The target was thiamine diphosphokinase from Mesangiospermae.

Target sequence: MDSIRDDVKEFYSNLEVKIVDEADDQDTTDLHKCVAFICDNRPTLDKSNQLCILVAGALGGRFDHEVGNINVLYRFSNTRIVLLSDDCLIYLLPRTHSHEIFVLKSVEGPHCGLIPAGAPSASTTTTGLKWNLDDTAMSFGGLISTSNIALEEKITVHSDSDLLWTISIRHPNKKI

Starting binder sequence: IIVWPFDPNKYSSEDDDVDEILKELKANAIVVDDDDDPEDIERDIELVKPVIKSILRQVRETER

Backbone model:
């Protein structure tokens, strides 16, 4: 029991030291360094398990920082990373899989988007949105899906490109 | 920036697990690139509370 707690404390202490030591590394952000360390040193999970990483405070503020933090999603596309803010969440849909997105309407939506922030897409197909794509090309600078609406609880996305999924978060007491 | 690694397969999607998940997140929170500020950690964990069930549902129902 005590040795497990000491191992956990050592893990986080080593992470703080690594982040400070790499503070001048202009090629990677502090979020990148944190995620890389977690992925390399997390205690082994069952192979049926997936590590999930929740991040707050990475959205908003300076735009170049926000873009750099979104870049982490692309750099670690095999890891479930969710960026949270007051207003939305964002995660990556890797092109390697077809995706089913389950929308909890009590807390998510209705406004959502699919954004090809990396490579262009020649073919994206969706179901469950108010404005679905059907073998539709998208690119930054061309067509992107913003101000879409999650109509169904289950949304499907298939694409030849990595896409950002974003959906609004409901605020129980905030009215516009 | 605050980061919370967690294993979603440790938890069911039942209501009791939300409180246990939040306790584990608070204990394992990683503060990146800022001074420690307990108010920021507490504020940011409140962002997670409404969406944690959605995240658990998403992880369990995603096709491979």

All structures and effects on binding described here were computed, and none has been tested by experiment.

The binder edits I1N+P5E+R64L were predicted to be tolerated, and the starting design remained the current lead. At the tip of the first strand, N1 lay against target V55, whereas I1 had rested on target A58. E5 kept the proline's contact with target I38 and added target L51, while L64 in the previously free tail reached target R80. These exchanges brought no net gain.

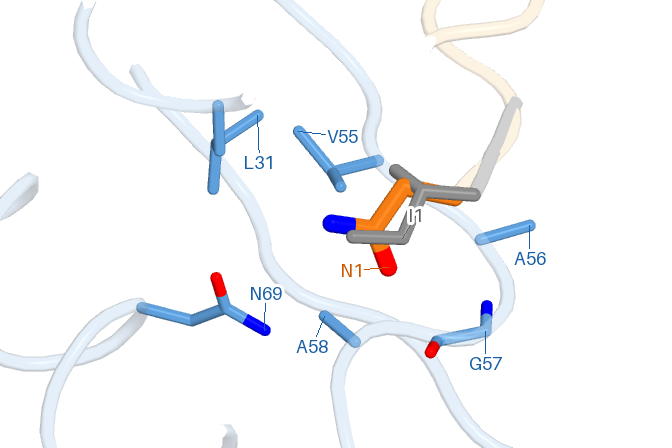
I1N beside target L31, V55, A56, G57 and A58, with the old side chain gray, the new one orange and target residues blue. The close-ups each come from a single predicted structure, whose polar contacts are dashed; the text follows the consensus of the predictions, so the two can differ.

D33G+V48I+S54N left the modelled interface about as good as before and was not kept. In the second helix, N54 preserved the serine's hydrogen bond to target E108 and added one to the backbone of target F102. I48, however, only grazed target L54 and L84, which the valine had packed against. Loop position 33 stayed clear of the target.

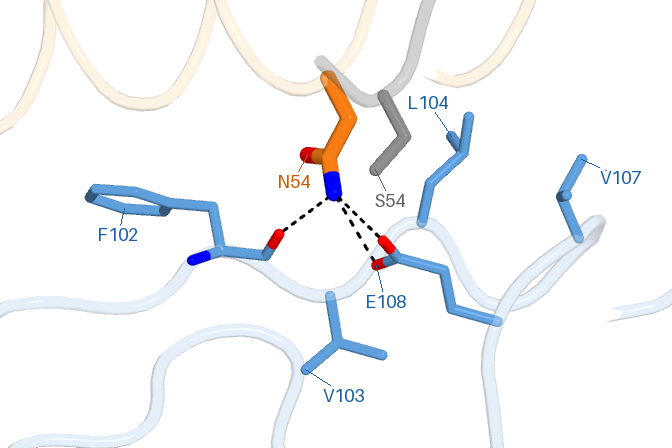
S54N with target F102, V103, L104, V107 and E108.

With I1W+I55A, the modelled interface deteriorated sharply, and the binder could no longer be placed reliably. I1 had contacted target A58, and I55 had covered target L54 from the second helix. Tryptophan may have been too bulky for the strand tip, or alanine too short to maintain the hydrophobic packing.

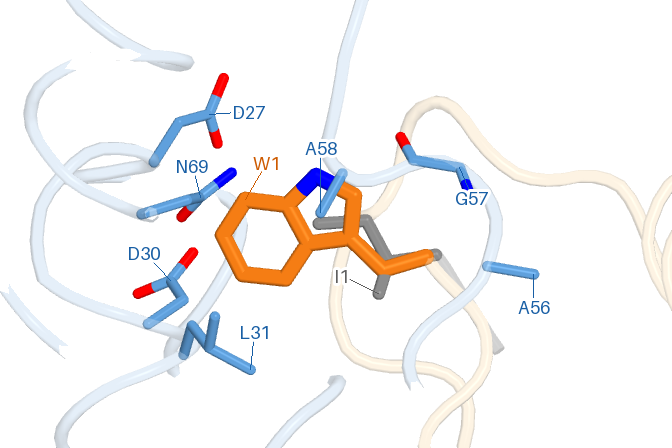
I1W with target D30, L31, A56, G57, A58 and N69.

W4D+L47D+E63D was predicted to be severely damaging and gave no dependable binding pose. W4 had lain on target L54 and A56, and L47 against target S85 and D86. Aspartate would put a charge on a nonpolar patch in the first case and near another acid in the second, so either could have been costly. The role of the tail edit was unclear.

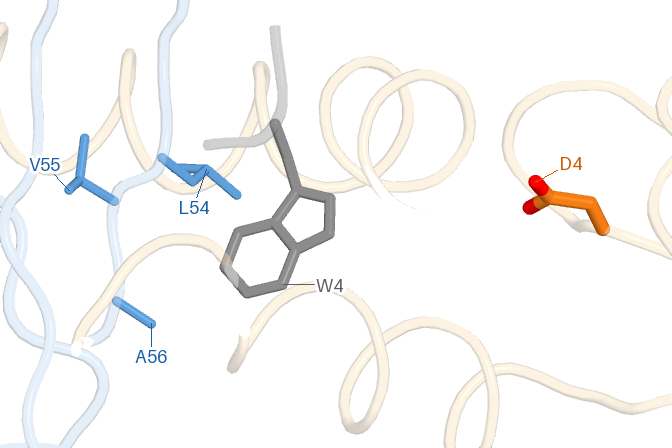
W4D, laid onto the earlier design's pose, with target L54, V55 and A56.

F6Y+D7N+Q58L made little difference to the modelled interface and was set aside. Y6 retained the first strand's backbone hydrogen bond to target C52, although its packing moved from target L54 to I53. N7 formed hydrogen bonds with target D46 and S48. In the second helix, L58 touched target Y91 but could not make the glutamine's hydrogen bonds to the backbone of target E100 and F102. Gains and losses may have cancelled.

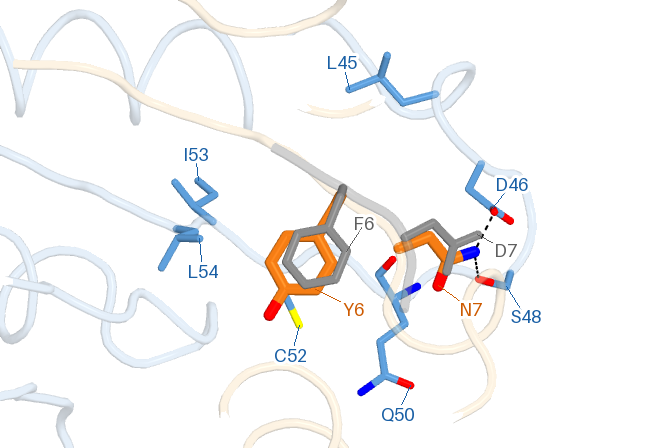
F6Y and D7N with target D46, S48, C52, I53 and L54.

The variant D33E+Q58H+V59A was also predicted to be tolerated, without displacing the current lead. H58 gave up the glutamine's hydrogen bonds, again suggesting that they were dispensable. The backbone of A59 gained a hydrogen bond to target R80, while E33 brought its negative charge close to target D30.

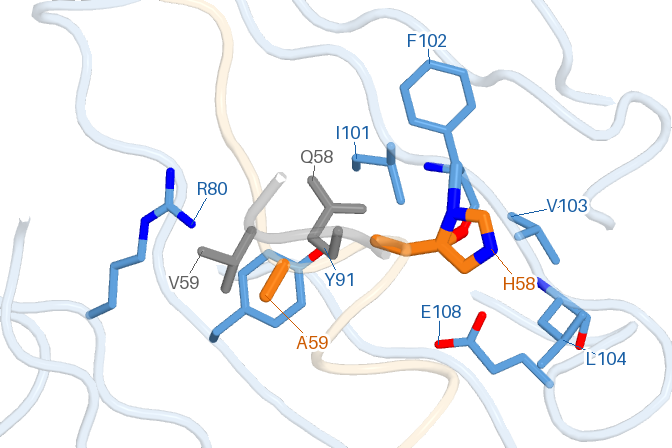
Q58H and V59A with target R80, Y91, I101 and F102.

The modelled interface improved with D44A+P50Y+E61K, which became the current lead. In the second helix, P50 had only brushed target V107. Y50 spread across target V107, I169, R170, H171 and P172 and hydrogen-bonded to the backbone of target S106 and R170. A large ring with a polar tip suited this loop surface and probably supplied much of the gain, although it was not tested alone. A44 largely let go of target A56, and K61 kept the contact with target F102.

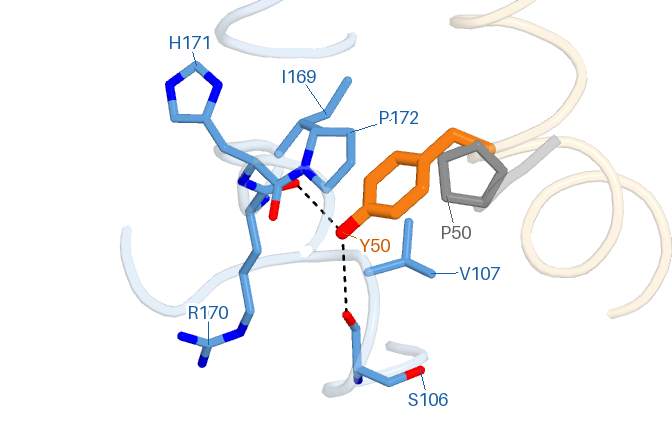
P50Y with target S106, V107, I169, R170, H171 and P172.

I1M+N28E+V31I was predicted to be advantageous and was carried forward as the current lead. The flexible M1 added target V55 and G57 to the isoleucine's contacts with target L31 and A58. E28, in the first helix, formed a salt bridge with target R42 where the asparagine had lacked a stable partner. On the second strand, position 31 moved from target Y12 to V17 and made a backbone hydrogen bond with target K18. The pose also shifted, so no single edit could be credited.

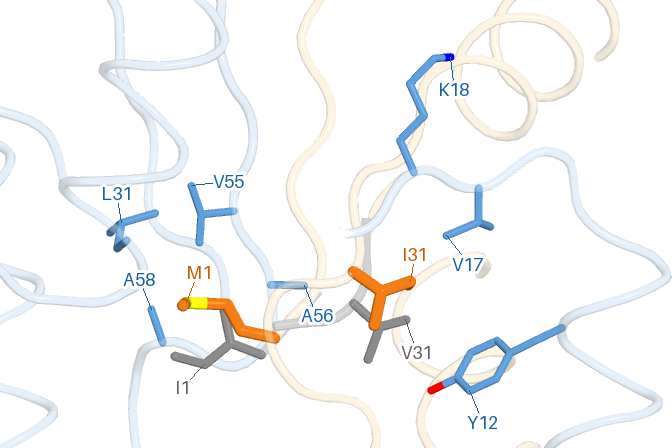
I1M and V31I with target Y12, V17, K18, L31, V55 and A58.

Enlarging the second strand's side chains with I30F+V32I had no clear effect on the modelled interface, and the current lead stood. F30 added target F37 to its contacts with target K18, C34 and I38, and I32 added target L31. Binder K26 and I31 meanwhile lost their packing on target L15 and V17, perhaps offsetting the extra coverage.

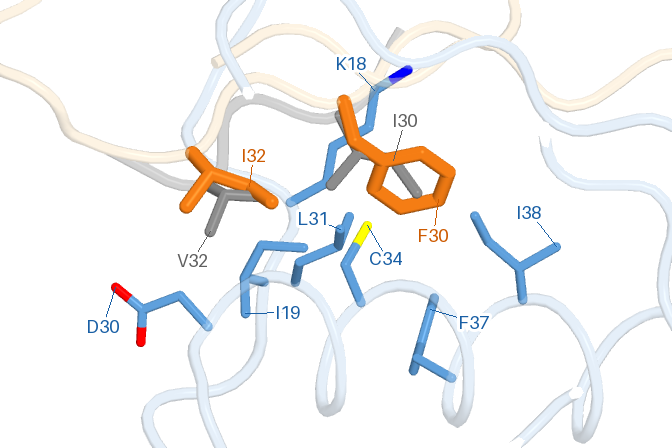
I30F and V32I with target K18, D30, L31, C34, F37 and I38.

For A27I+D34E, the prediction was severe damage, with no reliable placement of the binder. A27 in the first helix had scarcely met target E16, and loop residue D34 had no lasting partner, so the contacts did not explain the result. A branched side chain at 27 might have disturbed the binder's own fold.

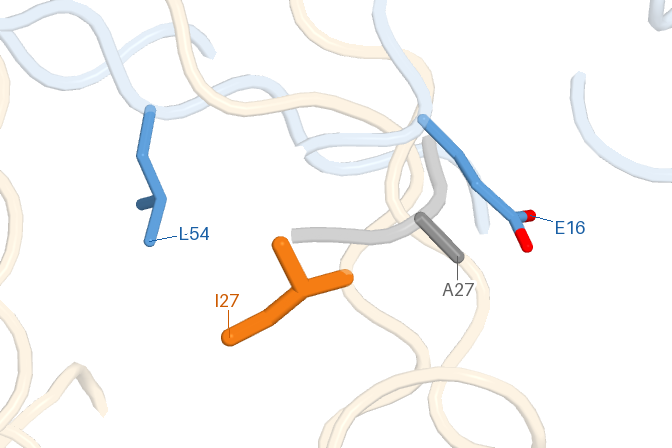
A27I, laid onto the earlier design's pose, with target E16 and L54.

D36K+P38L caused the modelled interface to deteriorate greatly. Loop residue K36 gained a hydrogen bond to the backbone of target G57, and L38 added target F11 to the proline's contact with target V8. Yet the pose shifted, and binder M1 left target V55, G57 and A58. Proline at the start of the second helix may have helped maintain the binder's shape.

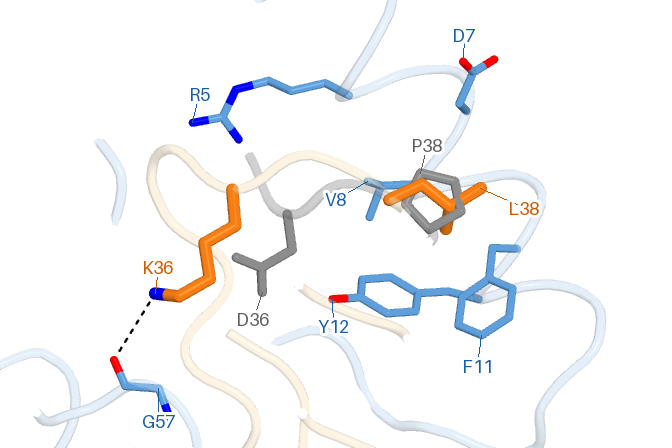
P38L and D36K with target V8, F11, Y12 and G57.

With W4F+P8V, the modelled interface improved, and this variant took over as the current lead. F4 lost the tryptophan's contact with target A56 but kept both packing and backbone hydrogen bonding with target L54. V8 in the binder still touched target C52 and gained a backbone hydrogen bond with target Q50, which binder N9 now also contacted. Valine has the backbone NH that proline lacks, so it plausibly extended the strand pairing, though the edits were not separated.

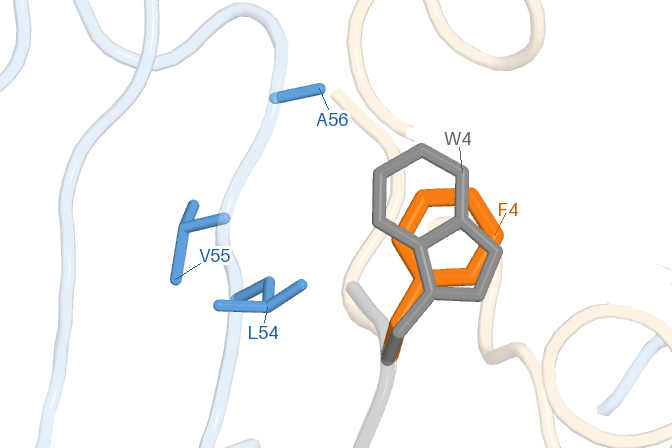
W4F with target L54, V55 and A56.

F6M+S54A+I55V was predicted to be highly damaging. M6 lost the phenylalanine's backbone hydrogen bond to target C52 and its packing on target C52 and L54. The pose moved, and binder F4 also stopped packing on target L54. A54 and V55 kept their predecessors' contacts, which pointed to the first strand as the likelier source of trouble.

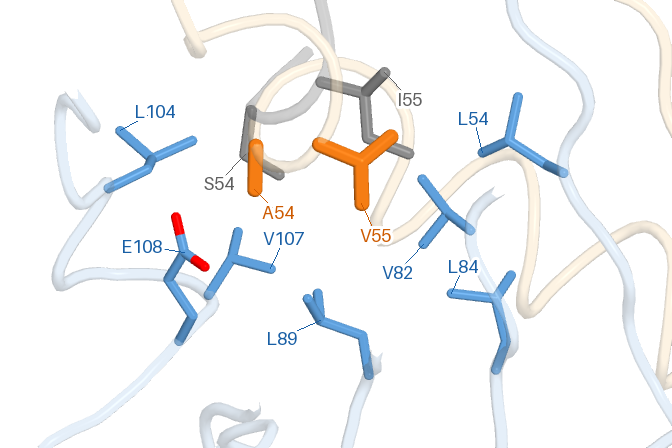
S54A and I55V with target L54, V82, L104, V107 and E108.

The modelled interface deteriorated with P38D+V51G. D38 stayed against target Y12 and gained a backbone hydrogen bond to it, but G51 gave up the valine's packing on target L84 and I169. Binder F4 and F6 both lost their packing on target L54. Glycine may have left a cavity and loosened the second helix, and losing the proline could have contributed.

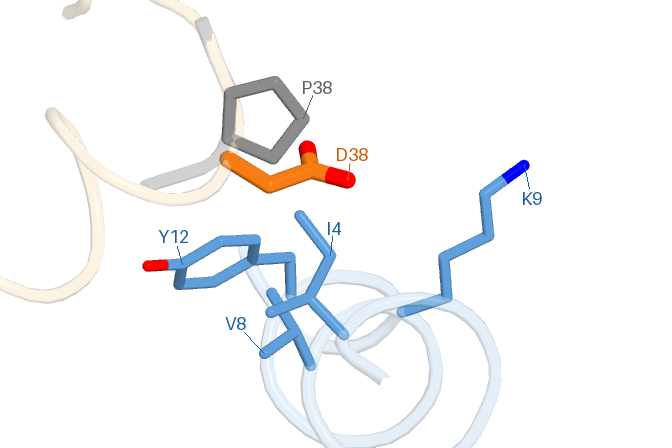
P38D with target I4, V8, K9 and Y12.

D34P+I45E+R57H was predicted to be tolerated despite a shift in pose, and it was not adopted. Positions 34 and 45 stayed away from the target. In the second helix, H57 packed against target F102 and L104 but lacked the arginine's salt bridge to target E153 and hydrogen bond to the F102 backbone. Those polar links appeared optional.

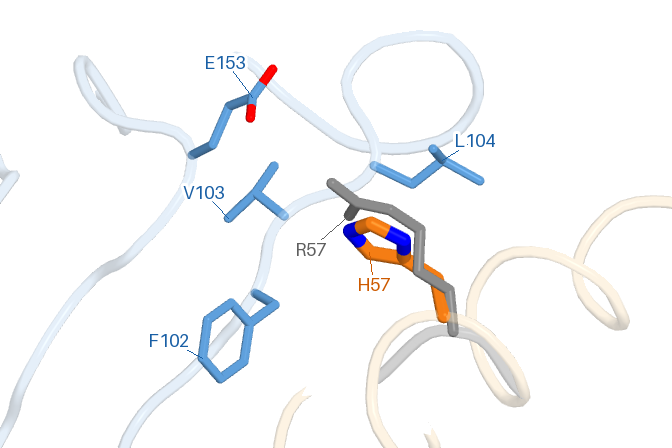
R57H with target F102, V103, L104 and E153.

N9P+Q58N+T62L was predicted to be damaging. P9 kept little of the asparagine's contact with target Q50, and in the shifted pose binder V8 lost its packing on target Q50 and C52. The shorter N58 still hydrogen-bonded to the backbone of target F102 but no longer to E100, which L62 now touched. Because position 58 had accepted other residues, a loop distorted by proline was the more plausible cause.

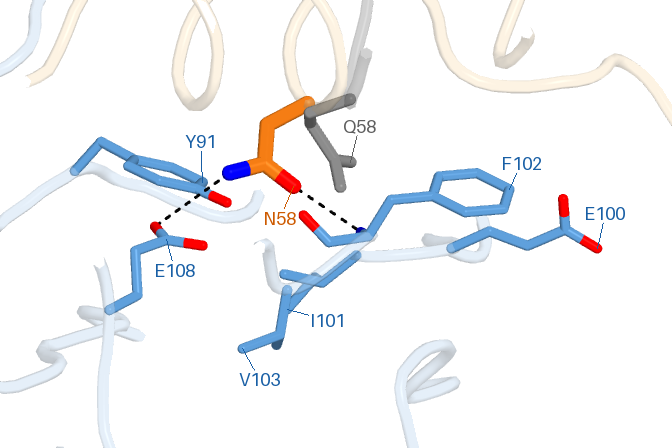
Q58N with target Y91, E100, I101 and F102.

Under F4V+V32N+P38M, the modelled interface deteriorated steeply. V4 retained the backbone hydrogen bond with target L54 but lost the ring's packing on it. Polar N32 left target C34 and only skimmed target D30, and M38 lost the proline's contact with target Y12. Each edit removed packing, so their shares of the loss could not be separated.

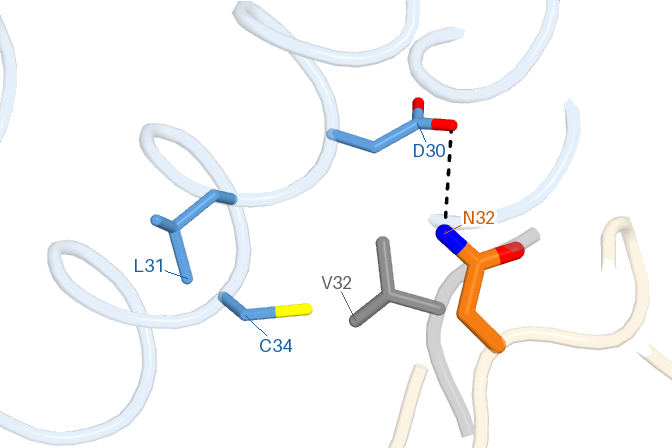
V32N with target D30, L31 and C34.

The best design overall carried I1M+W4F+P8V+N28E+V31I+D44A+P50Y+E61K, and its confidently modelled interface was far better than that of the starting design.

Final binder sequence: MIVFPFDVNKYSSEDDDVDEILKELKAEAIIVDDDDDPEDIERAIELVKYVIKSILRQVRKTER

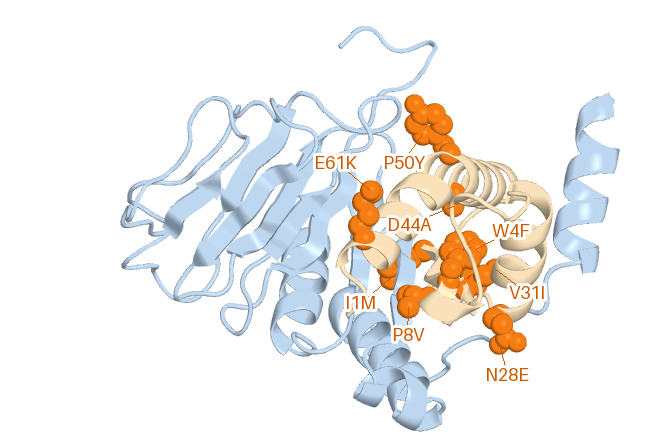
The whole final complex, with the target pale blue, the binder pale orange and side chains that differ from the start as orange spheres.

The predictions favored a first strand whose backbone paired with target A56, L54, C52 and Q50 through binder positions 2, 4, 6 and 8. The best combination had methionine at 1, aromatic rings at 4 and 6 over target L54 and C52, and valine at 8. Along the second strand, hydrophobic residues at 30 to 32 suited target V17, C34 and I38, and glutamate at nearby position 28 complemented target R42. In the second helix, the models favored tyrosine at 50 against target V107 and I169 to P172, with aliphatic side chains at 47, 51 and 55 covering target L84, I169 and L54. Positions 57 and 58 were more forgiving.

Although the edits were always tested in groups, the predictions argued against removing the ring at 4 or 6, shrinking 51 or 55, and replacing the proline at 38. They also disfavored tryptophan at 1, proline at 9, isoleucine at 27, asparagine at 32 and an acid at 47.